Shaping a minibinder to the helices of an ANTAR domain protein

An arginine stood partway along a helical surface of the target, an ANTAR domain-containing protein from Mycobacteriales, with hydrophobic and acidic side chains for neighbors. A 91-residue minibinder was modelled against this surface.

Target sequence: MIVVSDRLLDDTGTVTGTAGYYIDVTDTFAEHRREVIADALPEVFEDRAVIEQLKGILMYVYRISADRAFDVLRWRSQETNTKLRDLAARIVTELDTLPPGPPASRSQFDHLLLTAHERIPRHTDRHTRPA

Starting binder sequence: SLAKSFTISVLVDKNGNLEASIADDNGNEPGLEISENTILVEATVTKDGEIELSEPEYGKNMNEYFYEEEADMAAKLAQKVAEKLLASEQQ

The predicted pose of the binder on its target:
């Protein structure tokens, strides 16, 4: 028996979460069962991806944690009697209908996006400066 | 009709981590056991070629209205696995 953990990916290949599963590997019948399970997994995870996208957006917009963003979505889903997946998909679809945010917020995010690579904690690049 | 029935067991936790197993009516493969932090959904592929999906069973830390999306993931996986297994057995 093997426990396997895998990443949730959206249509662009972006990691949106994690998932785990386990598989029995003891014989050829077990191999077939694993293939059947593995073939079914991507469809399940595609539905989850939009929720992870919206969580990221809420984290930025409201300055809240991922767990808190998820709780907000669960509460809205329950209050409106709407499946969380359907709610998230609708919100993401309608994001481009919102007016642009304040220019200062966009400029700040642009700066973060363009400079973040400079702050990754990796101080050696494998070449040595002359003494 | 099929020579044997199959039971697909799917567990999911609050983070969407899934576990699945397929057992047949020979009794050699144990099913998955629910825990307080998981949701269990089972599907049965009967000898008649019918797929019967259970209602989700919620561990005591899994509020059923709060974790509906996770239950839907588990149910979808159980249903899809049952469909693929049935198709492969009916050739």
């Amino acid at each position: 028996m093997i426990v396997v953990s895998d990443r949730l990916l959206d249509d662009t290949g972006t990691v949106t979460g994690t998932a785990g599963y386990y598989i029995d590997v003891t014989d050829t019948f077990a191999e077939h069962r694993r293939e059947v399970i593995a073939d079914a997994l991507p469809e399940v995870f595609e539905d989850r991806a939009v929720i992870e996208q919206l969580k990221g957006i809420l984290m930025y917009v409201y300055r809240i944690s991922a767990d808190r963003a998820f709780d907000v979505l669960r509460w809205r889903s329950q209050e409106t009697n709407t499946k969380l997946r359907d709610l998230a998909a609708r919100i993401v679809t309608e994001l481009d209908t919102l007016p642009p945010g304040p220019p200062a917020s966009r400029s700040q995010f642009d700066h973060l996006l363009l400079t973040a690579h400079e702050r990754i904690p990796r101080h050696t690049d494998r070449h040595t400066r002359p003494a | 009709s099929l020579a044997k029935s199959f039971t697909i067991s799917v567990l999911v936790d609050k983070n969407g981590n899934l576990e699945a197993s397929i057992a047949d009516d020979n009794g050699n493969e144990p099913g998955l056991e629910i825990s307080e932090n998981t949701i269990l959904v089972e599907a049965t592929v009967t000898k008649d070629g019918e797929i019967e999906l259970s209602e989700p069973e919620y561990g005591k830390n899994m509020n059923e209205y709060f974790y509906e999306e996770e239950a839907d993931m588990a149910a979808k996986l159980a249903q899809k696995v049952a469909e693929k297994l049935l198709a492969s057995e009916q050739q």

All structures and outcomes here were predictions, with no affinity measurements behind them.

That arginine was target R48. In the starting model, the binder's helix laid M73, L77 and V81 along the target's hydrophobic residues from I37 to F45, while its second strand added L18, A20 and I22. Salt bridges bordered this strip. Each variant was built on, and compared with, the best design so far, called the working design. Mutations always refer to the binder.

D24E/K76W/K84N was predicted to be strongly deleterious. Binder D24 had paired with target R33, K76 with target D47, and K84 had rested against target D39 and A40. The variant could not be placed reliably on the target, so its new contacts were unknown. Removing two lysines from an acidic stretch may have contributed.

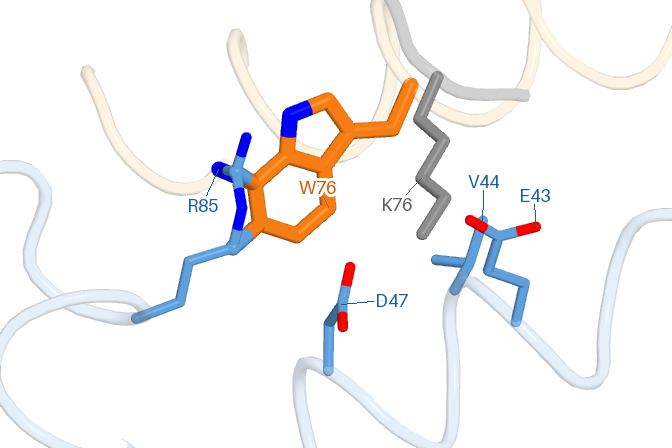
K76W, with the old side chain in gray, the new one in orange and target E43, V44, D47 and R85 in blue. Only one of the repeated predictions is pictured each time, with dashes for its possible hydrogen bonds; the text counts only contacts that most of the models share.

E69V/M73K/K84L was expected to reduce affinity sharply. It removed the salt bridge from binder E69 to target R85 and put a charge where M73 had touched target V44, F45 and R48. No dependable complex emerged, but a lysine would plausibly be uncomfortable between hydrophobic groups and an arginine.

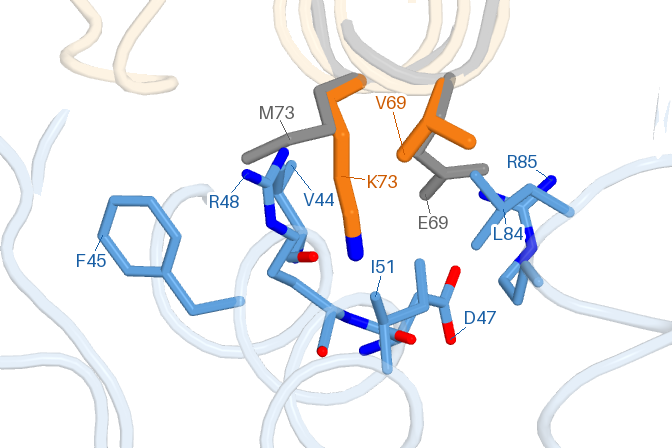
M73K and E69V, superposed on the earlier pose, near target V44, F45, R48, I51 and R85.

S88T was predicted to be neutral. Threonine preserved the serine's hydrogen bond to target H32 and also packed against that residue, to no evident advantage. The starting sequence remained the working design.

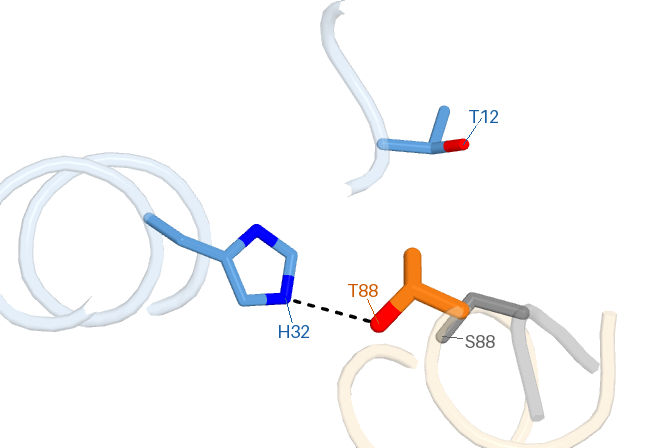
S88T with target T12 and H32.

A20S/E70Q/K76E/L85M was expected to enhance affinity. Binder E76 exchanged the lysine's salt bridge to target D47 for bridges to target R48 and R85, although it now lay near the like charge of D47. Q70 gave up the glutamate's bridges to target R48 and R74. M85 packed against target V36, which leucine had only grazed, and S20 stayed on target I37. The credit could not be divided, and all four mutations entered the working design.

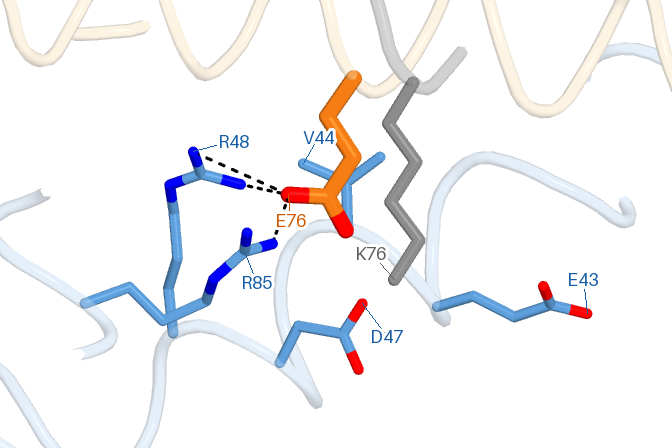
K76E among target V44, D47, R48 and R85.

For S20A/Y65E/E69D/E76K, the prediction was deleterious. Binder K76 regained target D47 but lost the pairing with R48 and R85, and the shorter D69 no longer bridged to R48. E65 largely lost the tyrosine's packing on target R74 and Q78, while A20 still touched I37. Leaving R48 without these acidic partners was one possible cause.

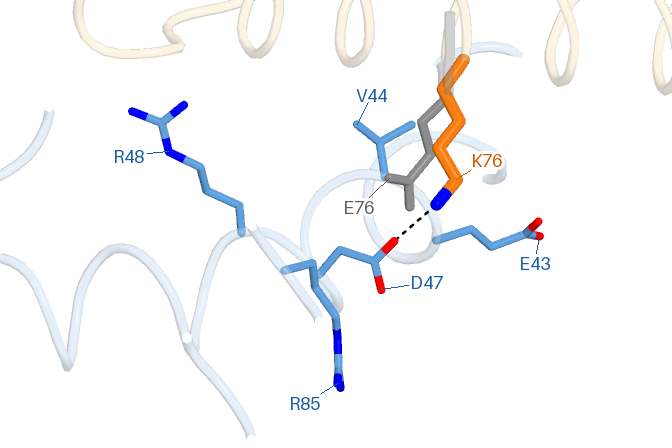
E76K with target V44, D47, R48 and R85.

D72W, on its own, was predicted to be beneficial. The aspartate had formed a salt bridge with target K83 and a backbone hydrogen bond to R48. Tryptophan instead packed against target D47, R48, I51, F70 and L84. Its broad ring probably covered hydrophobic surface that a small, charged residue could not. Nearby, binder E68 moved from target Q78 to F70 and R74. W72 was carried forward.

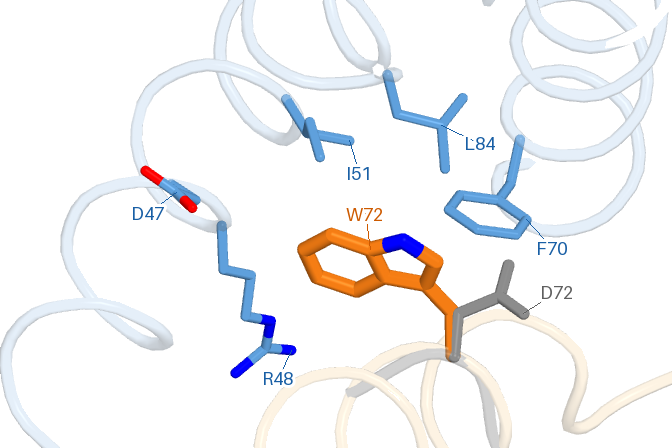
D72W, with the old binder superposed on the new pose, among target D47, R48, I51, F70 and L84.

A large loss of affinity was expected from S20N/F66M/E68P/L77H. Binder E68 had paired with target R74, and L77 had sat against target A40, L41 and V44. Proline removed that charge and histidine brought polarity into the hydrophobic strip. Either could have mattered, but the model gave no trustworthy pose to inspect.

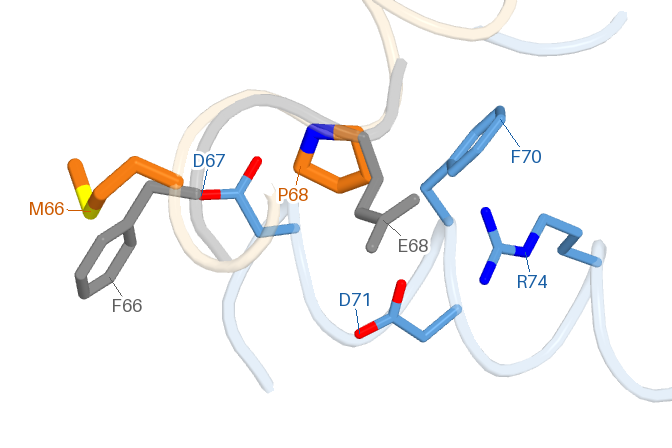
E68P and F66M, superposed on the earlier pose, near target D67, F70, D71 and R74.

I22V/F66A/E69D/W72D was predicted to be deleterious. Binder V22 kept the isoleucine's contacts with target R33 and I37, and position 66 remained marginal. D69 held target R48 but lost K55. The restored D72 touched target K83 in place of the tryptophan's whole patch, a likely source of the loss given the earlier gain from D72W.

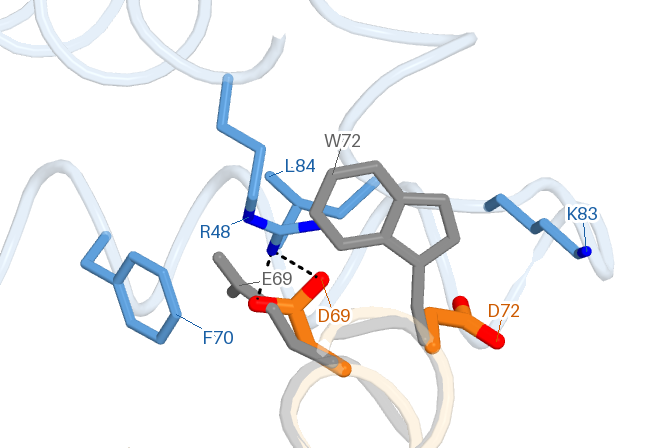
E69D and W72D, with the old binder superposed on the new pose, near target R48, F70, K83 and L84.

L18Y/A23D/M73W was expected to reduce affinity. Binder Y18 gained a hydrogen bond to target R48 but left L41, and D23 made no lasting contact. W73 lost the methionine's contact with target F45 and spread over V44, D47, R48 and I51. As binder W72 lost target D47 at the same time, the two rings may have competed for one surface.

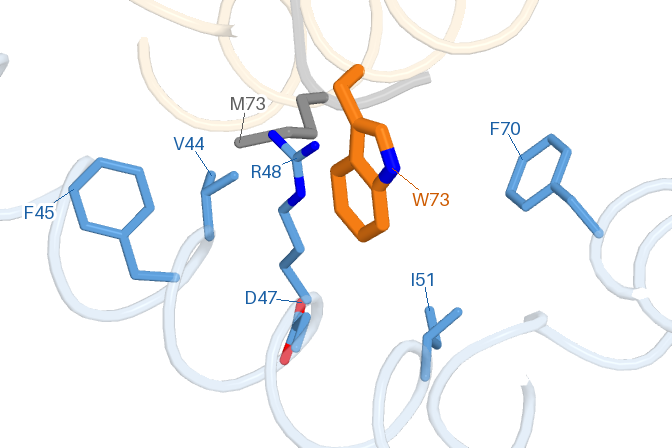
M73W with target V44, F45, D47, R48 and I51.

With E68Y/E69S/M73Q/S88H, a steep fall in affinity was predicted. Binder Y68 and S69 both still touched target F70, but the glutamates' salt bridges to target R74, R48 and K55 were gone. Q73 hydrogen-bonded to target R48 while leaving F45, and H88 packed on target H32 without the serine's hydrogen bond. Neutral side chains seemed poor substitutes along this basic edge, although no mutation was isolated.

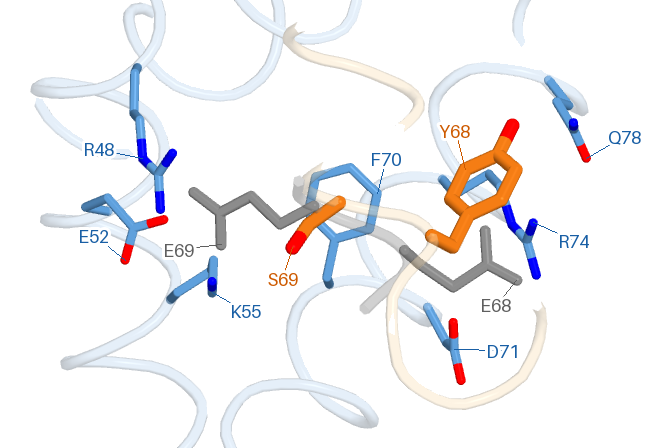
E69S and E68Y near target R48, K55, F70 and R74.

S20V/E29D/K84R was predicted to be deleterious. Binder V20 stayed on target I37, R84 added a salt bridge to target D39, and D29 formed one with target R33. However, binder D24 lost its own bridge to R33, and L18 came away from target L41 and F45. The new ion pairs apparently did not repay these losses on the strand side.

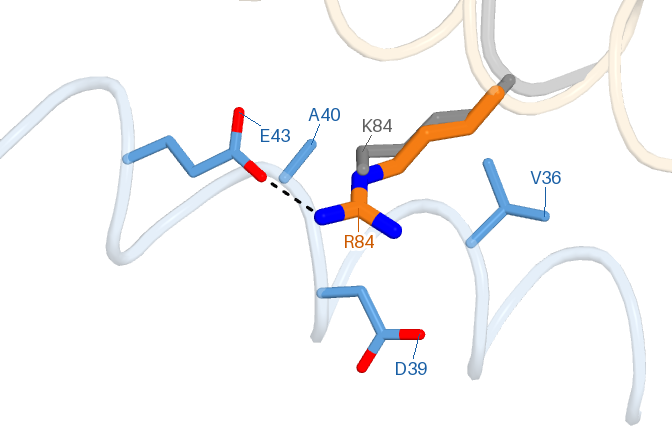
K84R with target V36, D39, A40 and E43.

I22V/M73S/K80E was expected to reduce affinity greatly. Binder K80 had bridged target E43 and D47, whereas glutamate faced both with like charge, despite finding target R85. S73 hardly reached the target, and V22 retained the isoleucine's contacts. Repulsion and lost packing probably acted together.

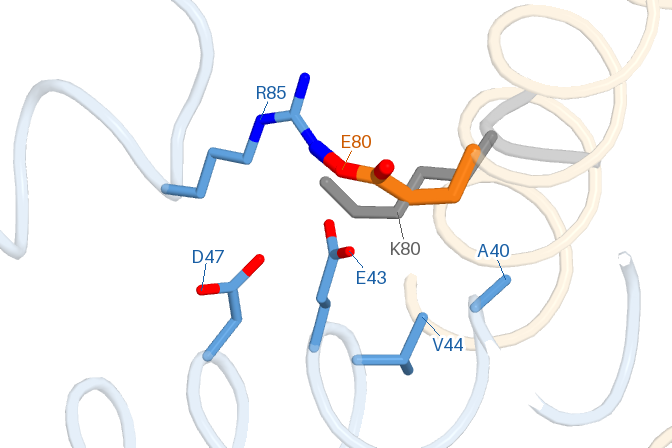
K80E with target E43, V44, D47 and R85.

The prediction for I22T/F66M/M73V/K84V was strongly deleterious. Binder I22 had packed on target R33 and I37, M73 on F45 and R48, and K84 had paired with E43. All three became shorter, branched residues, and valines are also less suited to a helix. With no credible pose, the cause remained uncertain.

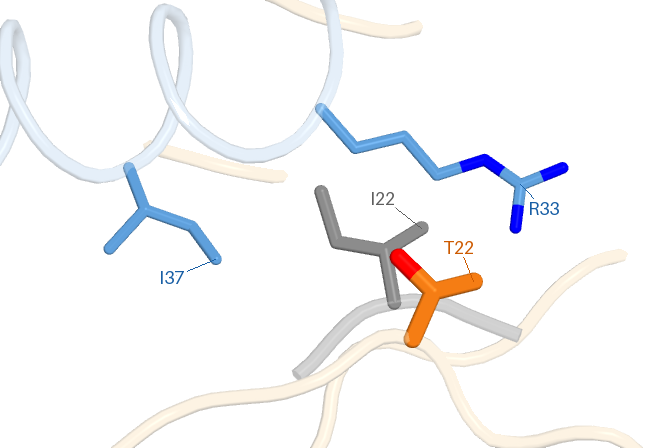
I22T, superposed on the earlier pose, beside target R33 and I37.

M73R alone was predicted to be highly deleterious. Arginine found a salt bridge with target E52, but it abandoned F45 and brought positive charge close to target R48 and K55. Binder E69 also lost its bridge to R48. This suggested that the methionine's uncharged packing was worth more than a new ion pair.

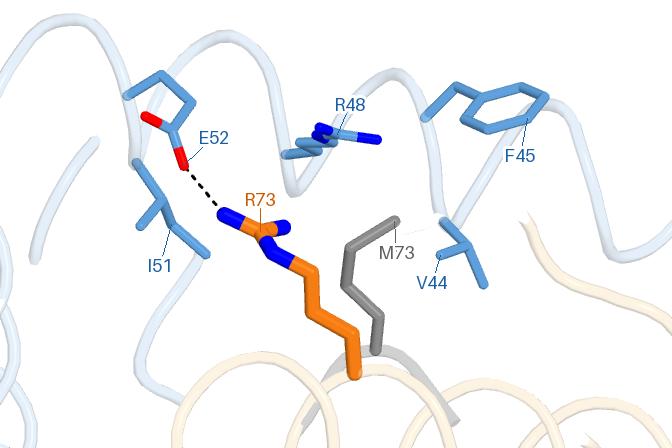
M73R among target F45, R48, I51 and E52.

E76K was expected to reduce affinity by a wide margin. Both side chains packed on target V44, and lysine removed the like-charge approach to D47, though without forming a salt bridge. Elsewhere, binder W72 lost target D47 and E68 lost target F70. The contacts did not fully explain so large an effect, but a long cation may have disturbed the neighboring tryptophan's fit.

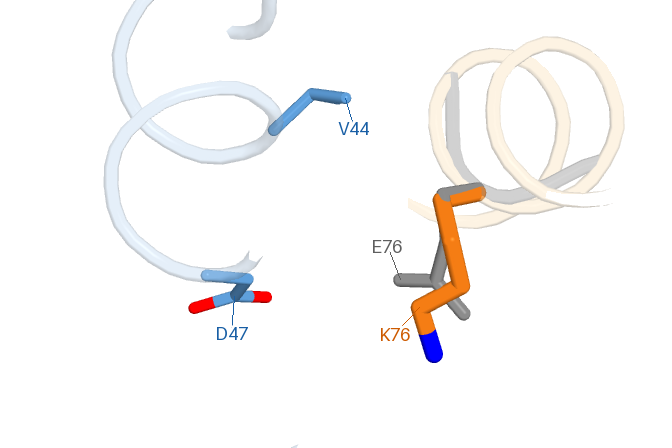
E76K, with the old binder superposed on the new pose, beside target V44 and D47.

A23F/F66H/E76S was predicted to be beneficial. Binder H66 made a hydrogen bond to target D67, which phenylalanine had only brushed. S76 kept the contact with target V44 without holding a negative charge beside D47, and F23, like alanine, scarcely met target R33. The new bond and the relieved repulsion were both reasonable explanations. All three mutations joined the working design.

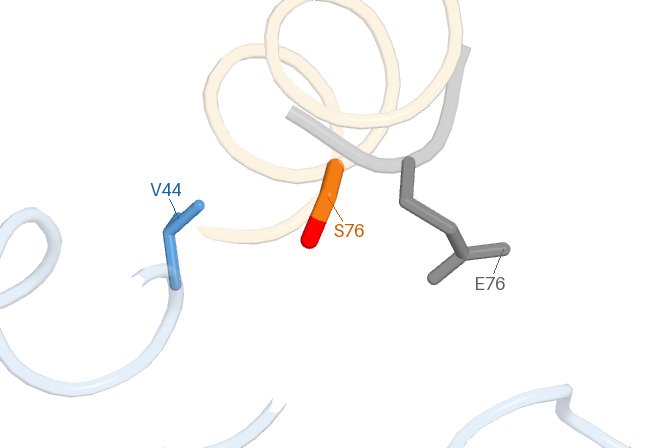
E76S beside target V44.

M73F was expected to reduce affinity. Phenylalanine kept target R48 but lost F45, and the binder shifted, separating its E69 from target R48, W72 from D47 and E68 from F70. Hydrophobicity alone seemed insufficient here, perhaps because a rigid ring could not follow the path of the flexible methionine.

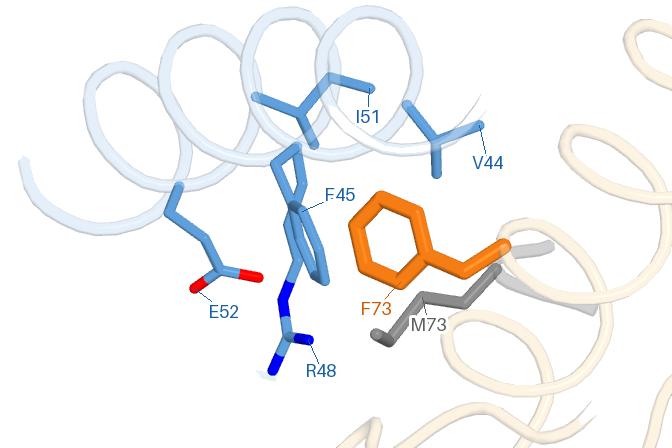
M73F with target V44, F45, R48 and I51.

E19V/N28E/E69D was predicted to be strongly deleterious. Binder positions 19 and 28 had no stable target contact before or after. D69 kept target K55 but lost R48, and the pose moved, breaking the strand's contacts with target F45 through L18, I37 through S20, and the hydrogen bond from the I22 backbone to R33. The shorter acid may have been responsible, though effects within the binder could not be excluded.

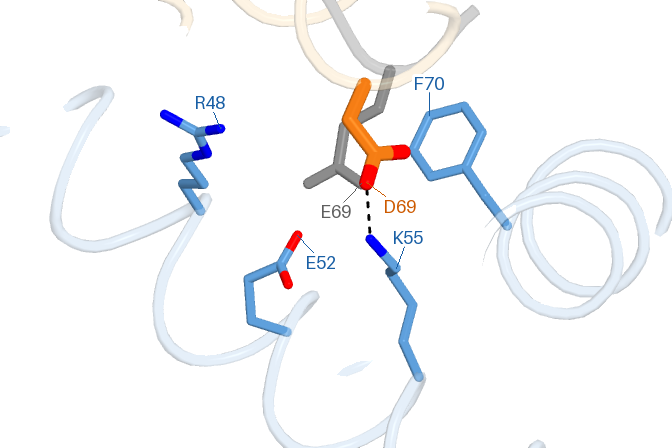
E69D near target R48, E52, K55 and F70.

Y65L was expected to leave affinity essentially unchanged. The tyrosine by then only skimmed target D67 and R68, and leucine made no persistent contact, so little was at stake. The working design kept Y65.

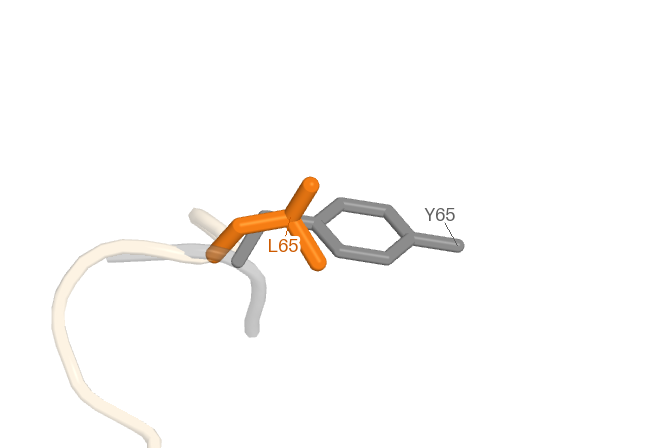
Y65L, with no target residue close enough to be drawn.

The best design overall was therefore the one produced by A23F/F66H/E76S. It differed from the start by A20S/A23F/F66H/E70Q/D72W/K76S/L85M, had a confidently modelled interface, and was predicted to bind far better.

Final binder sequence: SLAKSFTISVLVDKNGNLESSIFDDNGNEPGLEISENTILVEATVTKDGEIELSEPEYGKNMNEYHYEEQAWMAASLAQKVAEKMLASEQQ

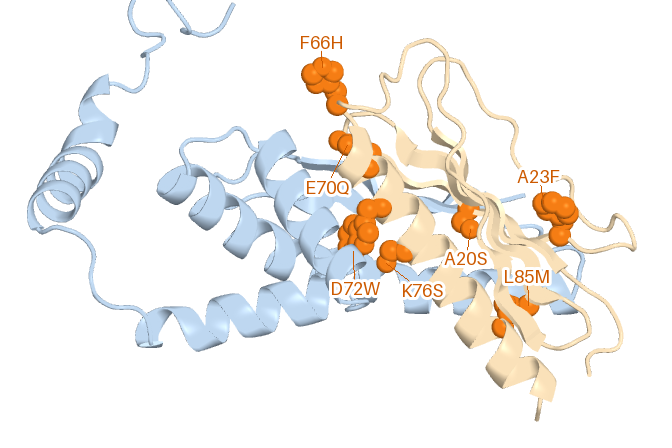
The final complex, with the target in pale blue, the binder in pale orange and the side chains that differ from the start as orange spheres.

Taken together, the predictions favored a hydrophobic core with matched charges around it. The clearest preferences were tryptophan at binder position 72, against target R48, I51, F70 and L84, and methionine at 73, against F45 and R48. Binder L18, I22, L77, V81 and M85 continued the packing along the target helix, from F45 back to V36.

At the rim, the favored design offered binder E68 and E69 to target R74, R48 and K55, binder K80 and K84 to the acidic E43 and D47, and binder D24 to R33. It also had a small, neutral serine at 76 and hydrogen bonds from binder H66 and S88 to target D67 and H32. Most of these were tested only in combination, while threonine at 88 and leucine at 65 were individually tolerated. The predictions argued against arginine or an aromatic ring at 73, against lysine at 76 alongside W72 and, less directly, against shortening E69 or placing an acid at 80.